# Tuning an Antibody Fv Against a Helix-Turn-Helix Domain

## The surface under the binder

The target is a helix-turn-helix domain protein, a member of a fold family best known for binding DNA. The binder, an antibody Fv made of a VH and a VL chain, covers a patch with two characters. On one side, helices present Cys4, Glu5, Leu8, Asp12, Leu38 and Asp41: a little greasy surface ringed by acids. On the other, strands and the chain's tail present Asp46, Val47, Glu48, Arg64, Arg66, Arg67, Glu68 and Glu69, where positive and negative charges sit close together.

All structures and outcomes below are computed by a prediction model; no experiment has tested them.

Target sequence: MTQCERILKYLDEHGSITRAEAMSECGIANFTARVSDLRRDGVALDVETVTQKNRYGETVRFARYRREE

Starting VH and VL sequences: VH: QVQLQESGAELMKPGASVKLSCKTSGYTYTSLQLEWLKQRPGHGLEWVGEIIMNYNFKKYNEKFKGRATFTADTSSNMAYMQLSSLTTEDSAIYYCARFLVNKGTREDYWGQGTSVTVSS VL: DIVMTQSPSSLSVSAGEKVTLSCKSSQSLLDDFNGKNTFAWYQQKPGQAPKLLIYGASTRASGVPDRFTGSGSGTDFTLTISSVQAEDLAVYYCQNDSRKQRTFGAGTKLELK

Here is the predicted structure of the unmutated complex.
Amino acid sequence: MTQCERILKYLDEHGSITRAEAMSECGIANFTARVSDLRRDGVALDVETVTQKNRYGETVRFARYRREE
Amino acid sequence: QVQLQESGAELMKPGASVKLSCKTSGYTYTSLQLEWLKQRPGHGLEWVGEIIMNYNFKKYNEKFKGRATFTADTSSNMAYMQLSSLTTEDSAIYYCARFLVNKGTREDYWGQGTSVTVSS
Amino acid sequence: DIVMTQSPSSLSVSAGEKVTLSCKSSQSLLDDFNGKNTFAWYQQKPGQAPKLLIYGASTRASGVPDRFTGSGSGTDFTLTISSVQAEDLAVYYCQNDSRKQRTFGAGTKLELK
């Protein structure tokens, strides 16, 4: 199963994916490159910016991806 | 121009299997996503599932899981749907389709439909 | 399953009349990811494949005349044809186009008298 196939399977099972989840759940180090590969192959992906506080009280922002409806 | 050309009508017996084809052409992107739909007279439209060609990714509507099988040959731009253990309830028009988003604008492309008739 | 309920099941009108078609979903189709409704209207003329009319509840697809107007949000959606033309003879389907589950209404048949 290729890394892009792991992303598609994760999206089907969980609905969305972040870079952190791609590393921890899918074993993908270069998530940005895999997102680019999927888009080049015609897989439409929505993205939202998630904003939250980490355990140190710092505001962090990260992308959450989903297949477009 | 995106075009989807489906195979011809099929006359089948109950219990048989049928394999339908969809030839794809004319993309500005290499769109690998394809969807299959069933339309019975009086029952409207049902989604059968999707394939993303070049990836081993297939998603089936639960109503067809175990009976519908999607395959593809990307070198010939061909997609296939096999439906097994046919009953008269499988008599329908089957469409292949692509639902694309191009620069925020949705574009739908549909094949012409393949009629499958299952009669005892 | 998200059930799409269309009304009326059929409708017979004269050319030039305004018609309103209703579709209700069993669950909200307002998607919190992007704030848009995962809802579409299709037109199917006799002997043809379905044609997209409206997506996102209210956005007309390319080439669709402005007499077609989609409205509504959440669970209640409406297709309005402001002045019915002879070529509008068709069955109209509403669709939940969510990737989790794609479901269609049973259709509204529009007949002209």

Residues are numbered sequentially along each chain shown, not by an antibody scheme.

In the starting model, VH mostly handles the helices. Tyr55 in CDR-H2 lies across Cys4, Glu5, Leu8, Leu38 and Asp41, Phe57 covers Leu8 and Asp12, Lys59 pairs with Asp12, and Glu50 reaches over to Arg67. VL takes the strands and tail: Phe33 in CDR-L1 rests on the strand residues, Asp31 pairs with Arg66, and Arg99 in CDR-L3 lies along the tail. This is the first template. Each variant is compared with the current template, and replaces it only if it is predicted to bind better.

## CDR-H2 over the helices, CDR-L1 over the strands

The first variant carries one edit in CDR-H2, VH Asn54 to Lys. In terms of binding, this edit is predicted to be an improvement over the template, and it is carried forward. Asn54 has no steady contact with the target. Lys54 lies against the target's Asp41 and forms a salt bridge with it, probably because a positive side chain suits an acidic neighbor. Nearby, the side chain of VH Ser31 gains a hydrogen bond to the Asp41 backbone, while VH Asn56 loses its backbone hydrogen bond to Glu5.

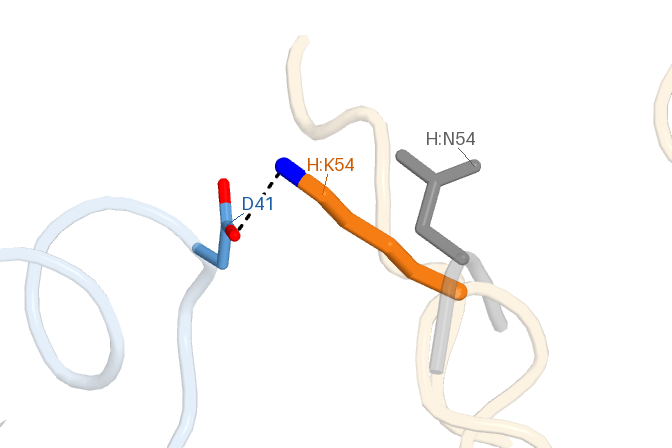
VH Asn54 to Lys beside target Asp41, with the old side chain in gray, the new one in orange and the target in blue. Each close-up shows one of several predicted models, with close polar atoms joined by dashes; the text follows the consensus of the predictions, so the two can differ.

The next variant combines three edits: VH Phe57 to Lys, VL Phe33 to Gln and VL Ser98 to His. Together they are predicted to be strongly unfavorable for binding, so the template stays. In the template, Phe57 covers Leu8 and Asp12, Phe33 rests on Glu48, and Ser98 only grazes Glu69. The model cannot place the edited binder reliably, so no new contacts can be read. Giving up two aromatic side chains at once probably removes much of the nonpolar contact surface, but the trial cannot divide the blame among the three edits.

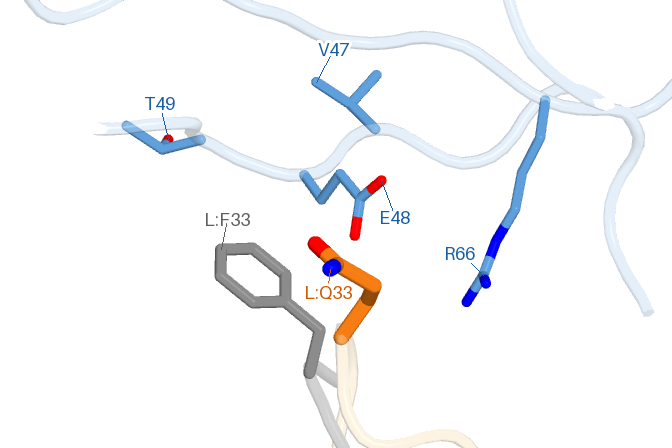
VL Phe33 to Gln near target Val47, Glu48, Thr49 and Arg66, with the variant laid onto the earlier design's pose.

## CDR-H1 at Asp41, CDR-L3 at the tail

Here one edit falls in each chain: VH Ser31 to Arg in CDR-H1 and VL Arg99 to Glu in CDR-L3. In terms of binding the target, the pair presumably makes the binder far inferior to the template, which is kept. Ser31 packs against Asp41 and hydrogen-bonds to its backbone; Arg31 merely grazes that residue. Arg99 lies on Arg67 and Glu69 and makes a backbone hydrogen bond to Glu69; Glu99 shifts to Arg66 instead. VL Asp97 now packs on Glu69, apparently too little to compensate. The likely cost is lost contact on both chains, though neither edit is tested alone.

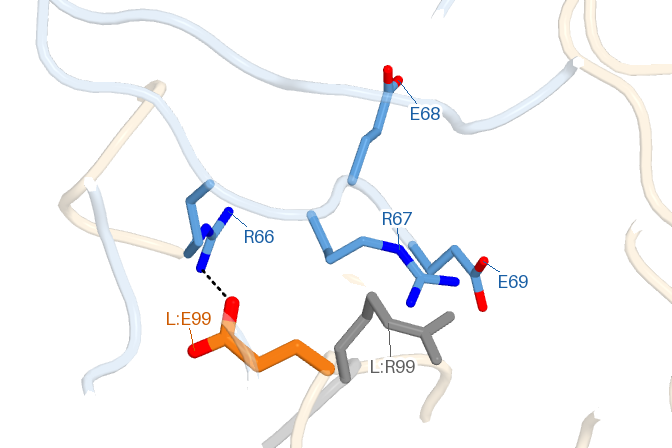
VL Arg99 to Glu near target Arg66, Arg67, Glu68 and Glu69.

The same two loops change again in a variant with VH Ser31 to Ala and VL Asp97 to Tyr. If the binder takes on both edits, its engagement with the target will likely be enhanced, and both enter the template. Ala31 has no side-chain hydroxyl to bond with, yet it still packs on Asp41, and the two residues now share a backbone-to-backbone hydrogen bond. Asp97 hardly meets Glu69, whereas Tyr97 packs on it. In CDR-H3, Val101 settles on Glu68 and Gly104 makes a backbone hydrogen bond to it. Replacing an acid near acidic Glu69 with a larger, uncharged side chain plausibly helps, but the gain belongs to the pair.

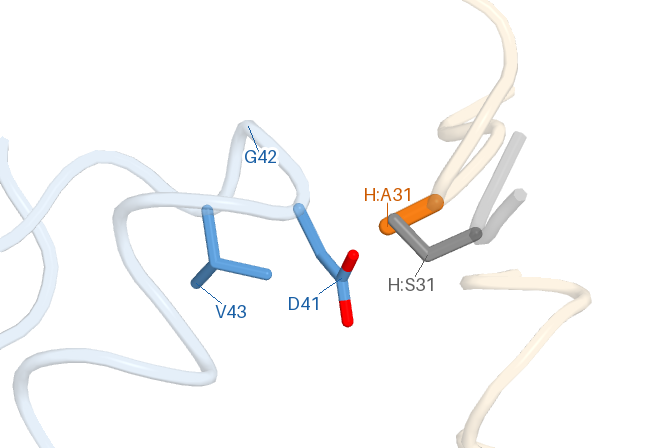
VH Ser31 to Ala near target Asp41, Gly42 and Val43.

## CDR-L1 at Glu69, CDR-H1 near Asp41

VL Thr38 to Ile is a single edit in CDR-L1. In comparison to the template, the binder carrying it shows no predicted change in affinity for the target, so it is not adopted. Thr38 packs on Glu69, and so does Ile38. Around it, the side chain of VL Arg102 gains a hydrogen bond to the Glu69 backbone while VH Gly104 loses its bond to Glu68. One contact gained and one lost may roughly cancel.

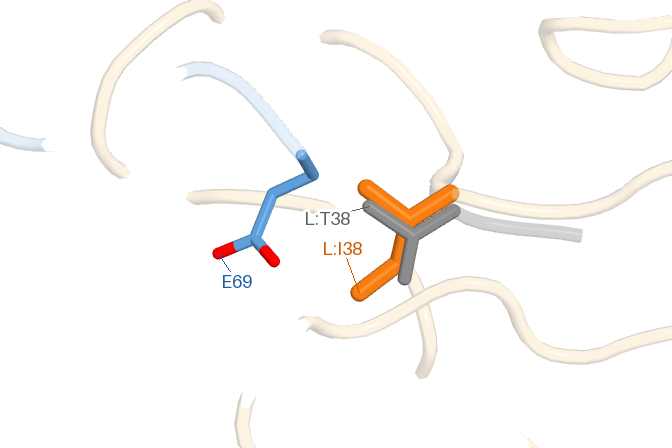
VL Thr38 to Ile beside target Glu69.

The following variant pairs that same VL Thr38 to Ile with VH Tyr29 to Ser in CDR-H1. It is predicted to bind the target about as well as the template, which remains unchanged. Tyr29 makes no steady contact. Ser29 packs on Asp41, and its side chain hydrogen-bonds to that residue's backbone. Ile38 again rests on Glu69, and Gly104's bond to Glu68 is again missing. Since Ile38 alone is also neutral, Ser29's new contacts seem to bring no clear benefit; a small polar bond may simply be worth little here.

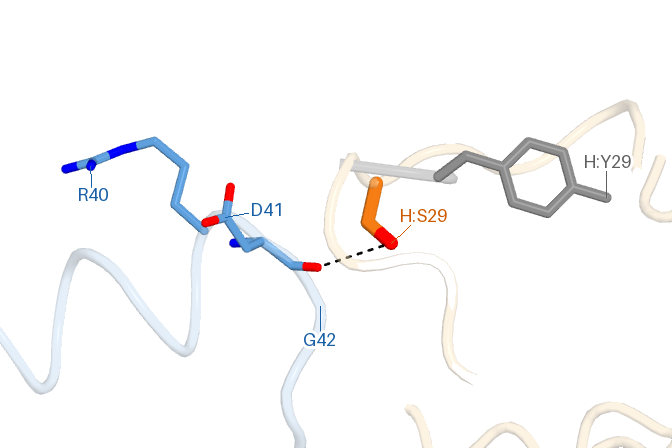
VH Tyr29 to Ser near target Arg40, Asp41 and Gly42, with the old binder laid onto the new pose.

## CDR-H3 and CDR-L3 along the tail

In CDR-H3, the edit is VH Asn102 to Gly. In terms of binding, it is predicted to be neither a gain nor a loss relative to the template, and it is left out. Asn102 has no steady target contact; Gly102 comes just within reach of Ala44 and Glu68. The side chain of VH Arg106 also picks up a hydrogen bond to the backbone of Glu69. The original side chain was doing little at the interface, so there was probably little to lose.

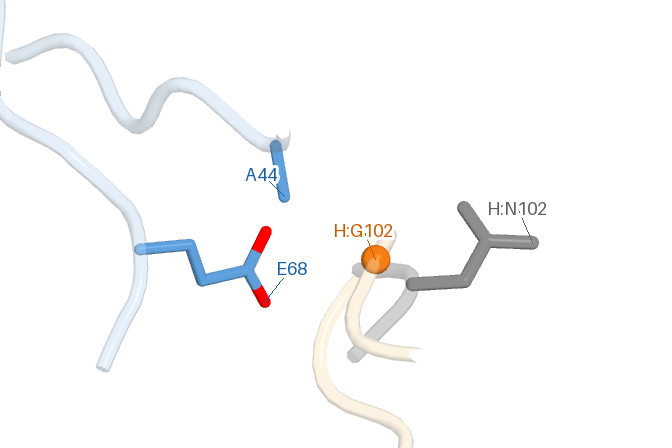
VH Asn102 to Gly near target Ala44 and Glu68.

Across the tail, VL Arg99 to Asn is tried alone. The edit is predicted to be neutral for binding, and the template keeps Arg99. That arginine packs on Arg67 and Glu69, and its side chain hydrogen-bonds to the Glu68 backbone, but it also sits close to the like charge of Arg67. Asn99 keeps only the backbone hydrogen bond to Glu69. Next to it, VL Lys100 now packs on Arg67 and makes its own backbone hydrogen bond to Glu69. Relief from the arginine-arginine repulsion may offset the lost contacts.

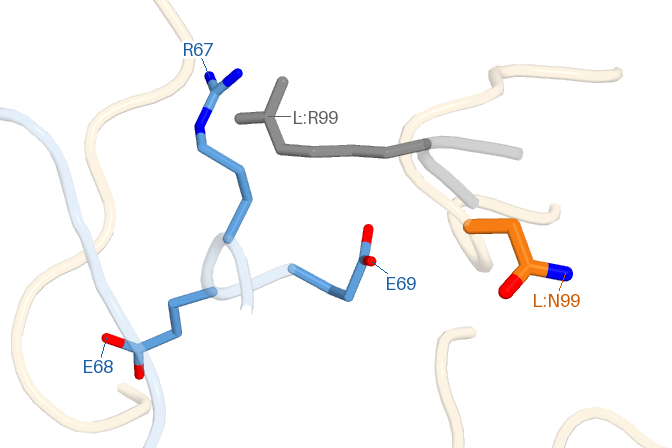
VL Arg99 to Asn near target Arg67, Glu68 and Glu69.

## CDR-H1 and CDR-L1 revisited

This variant makes three edits: VH Tyr29 to Gly, VH Leu34 to Val and VL Thr38 to Ile. In terms of binding the target, the trio presumably makes the binder superior to the template, and all three are carried forward. Gly29 only brushes Arg40 and Asp41, and position 34 has no steady target contact before or after. Ile38 packs on Glu69 as Thr38 did, with Arg102 again bonding to the Glu69 backbone. The notable arrival is a backbone-to-backbone hydrogen bond between VH Thr30 and Asp41. Glycine's small size may let the loop settle closer. Ile38 is neutral alone, so it is unlikely to explain the gain by itself, but the trial does not separate the other two edits.

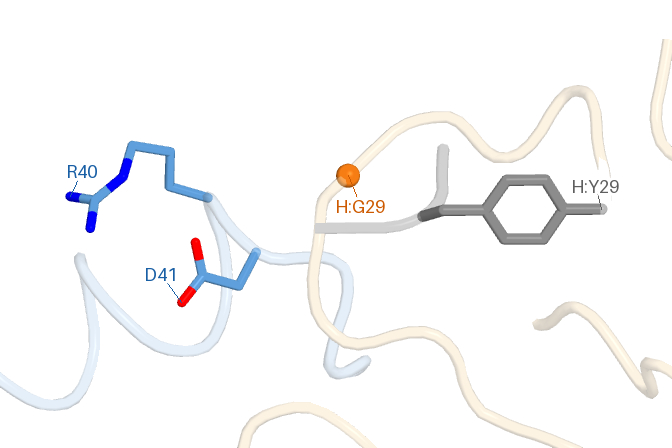
VH Tyr29 to Gly near target Arg40 and Asp41, with the old binder laid onto the new pose.

In CDR-L1, VL Asp31 to Ser follows. If the binder takes on this edit, its engagement with the target will likely be preserved, neither better nor worse, so Asp31 stays. Asp31 forms a salt bridge with Arg66 but also lies near the like charge of Glu69. Ser31 replaces the salt bridge with a hydrogen bond to Arg66, and VL Phe33 loses its packing on Arg64. Losing an attraction and a repulsion together may leave the balance nearly level.

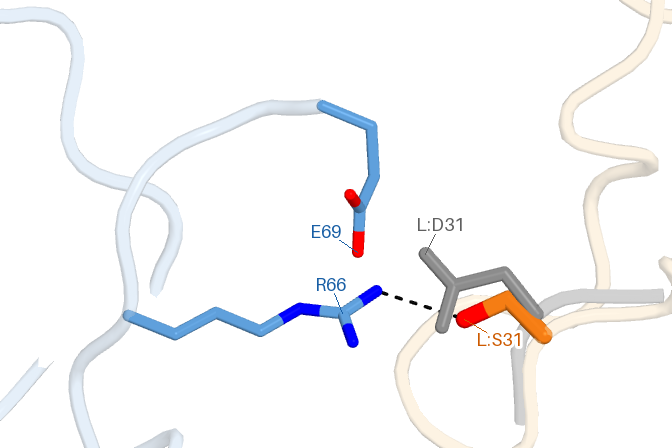
VL Asp31 to Ser near target Arg66 and Glu69.

## The edge of CDR-H3

VH Arg98 to Lys is a conservative edit that keeps the positive charge. In comparison to the template, the binder carrying it shows a predicted loss of affinity for the target, and the edit is dropped. Arg98 only skims Gly42, and Lys98 has no steady target contact. So slight a change at the interface does not explain the result.

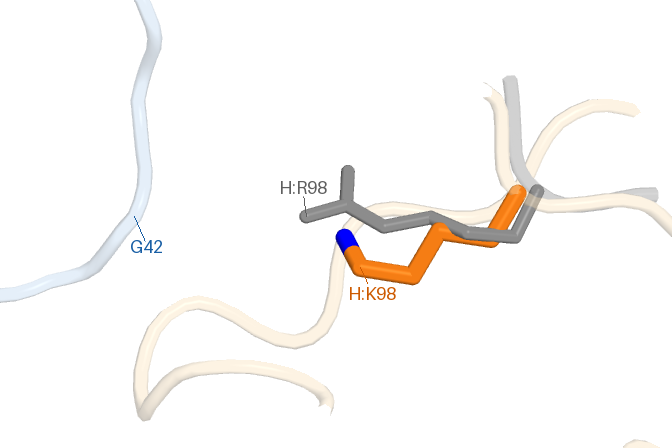
VH Arg98 to Lys near target Gly42.

## CDR-H2, from Arg67 to the helices

VH Glu50 to Asp also keeps its charge, but shortens the side chain. The variant is predicted to bind the target worse, and Glu50 is retained. Glu50 forms a salt bridge with Arg67; Asp50 makes no steady contact, probably because it is too short to reach. VH Gln33 gains a hydrogen bond to Arg67 and Phe57 packs on Lys9, but Tyr55 loses Val43 and VL Asn34 loses its hydrogen bond to Asp46.

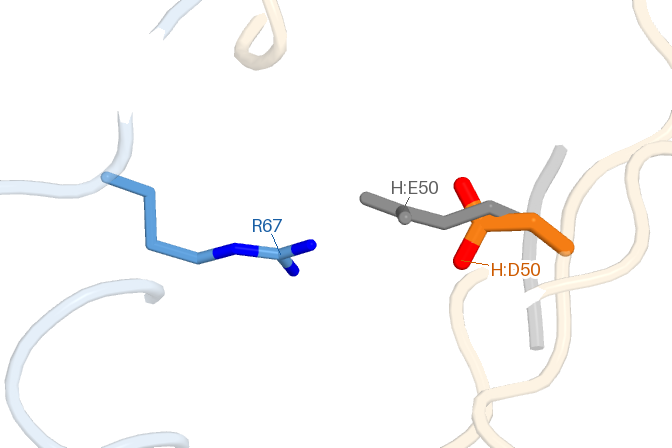
VH Glu50 to Asp near target Arg67.

At the next position tried, the edit is VH Asn56 to Arg. In terms of binding, it is predicted to be neither a gain nor a loss relative to the template, which does not change. Asn56 just touches Glu5, while Arg56 forms a salt bridge with it. On the VL side, Phe33 loses its packing on Arg64. The charges match well, yet the contacts do not show why the new salt bridge brings no advantage.

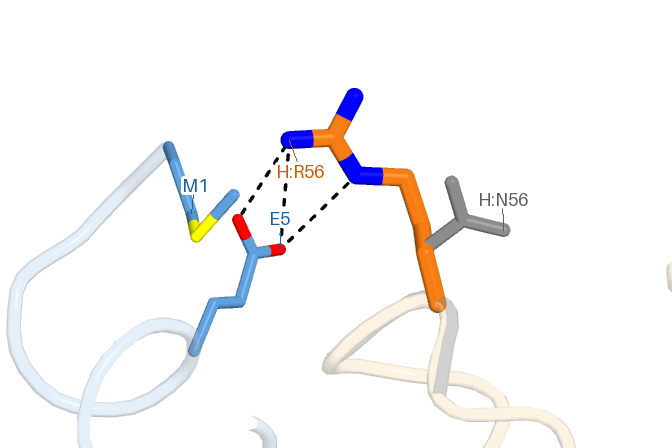
VH Asn56 to Arg near target Met1 and Glu5.

VH Tyr55 to Ile alters the residue with the widest reach over the helices. The edit is predicted to be unfavorable for binding, and Tyr55 stays. Tyr55 packs on Cys4, Glu5, Leu8, Leu38, Asp41 and Val43 and hydrogen-bonds to Asp41. Ile55 keeps only Cys4, Glu5 and Leu8. Isoleucine is nonpolar too, but it is smaller and has no hydroxyl, which likely accounts for much of the loss. The Thr30 bond to Asp41 and the Asn34 bond to Asp46 also disappear.

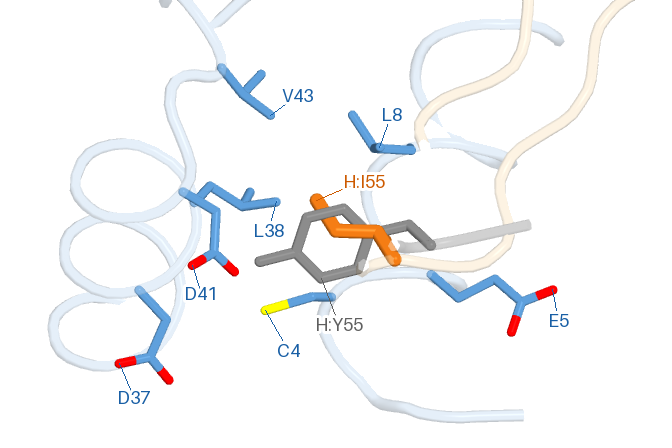
VH Tyr55 to Ile near target Cys4, Glu5, Leu8, Asp37, Leu38, Asp41 and Val43.

Two VH edits come together next: Ala31 to Glu in CDR-H1 and Phe57 to Tyr in CDR-H2. In terms of binding the target, they presumably make the binder inferior to the template, so neither is kept. Glu31 still packs on Asp41 but loses the backbone-to-backbone hydrogen bond, as does Thr30. Tyr57 keeps Leu8 and Asp12 and adds a hydrogen bond to Asp12. An acid placed against Asp41 probably introduces repulsion, though the pairing leaves Tyr57's share unknown.

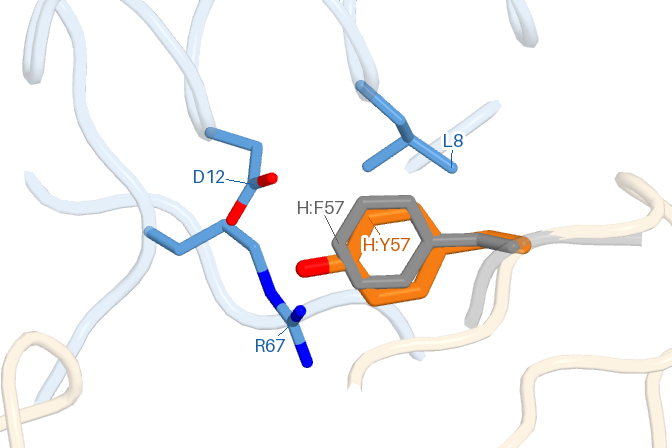
VH Phe57 to Tyr near target Leu8, Asp12 and Arg67.

## What this surface asks of a binder

The best design overall is the template that gained Gly29, Val34 and Ile38. It also carries Ala31 and Lys54 in VH and Tyr97 in VL, and is predicted to bind far better than the starting design.

Final VH and VL sequences: VH: QVQLQESGAELMKPGASVKLSCKTSGYTGTALQVEWLKQRPGHGLEWVGEIIMKYNFKKYNEKFKGRATFTADTSSNMAYMQLSSLTTEDSAIYYCARFLVNKGTREDYWGQGTSVTVSS VL: DIVMTQSPSSLSVSAGEKVTLSCKSSQSLLDDFNGKNIFAWYQQKPGQAPKLLIYGASTRASGVPDRFTGSGSGTDFTLTISSVQAEDLAVYYCQNYSRKQRTFGAGTKLELK

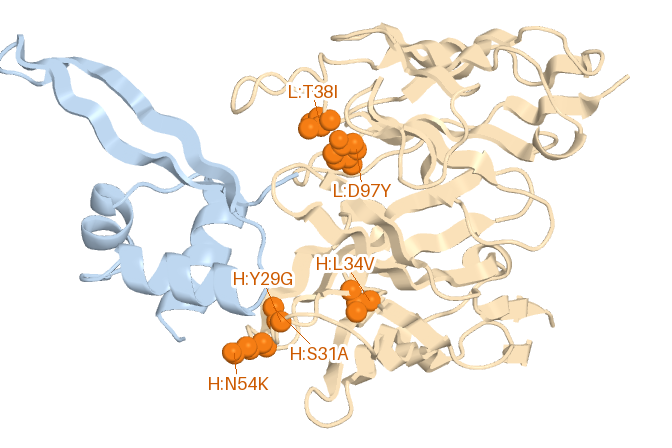
The final complex, with the target in pale blue, the binder in pale orange and the side chains that differ from the start as orange spheres.

Over the helices, the predictions favor a broad aromatic side chain with a hydroxyl at VH 55, and a lysine at VH 54 to answer Asp41. Phe57 is worth keeping: both variants that replace it do worse, though each carries other edits. Glu50 needs its full length to hold Arg67.

In CDR-H1, the predictions favor small residues near Asp41. Alanine at 31 and glycine at 29 both appear in improved combinations, while arginine or glutamate at 31 appears only in weaker ones. None of these was tested alone.

Along the strands and tail, Phe33 is best left in place, since its only replacement came in a variant that fared far worse. Tyr97 is a reasonable choice beside Glu69, though its gain came with Ala31. VL 31, 38 and 99 look more tolerant: serine, isoleucine and asparagine, respectively, are neutral there when tried alone. Glutamate at 99 is a riskier choice, having appeared only in a much weaker pair.

Two cautions remain. An added contact, even a salt bridge like that of Arg56, need not bring a predicted gain. And a residue that scarcely meets the target, such as VH Arg98, can still matter.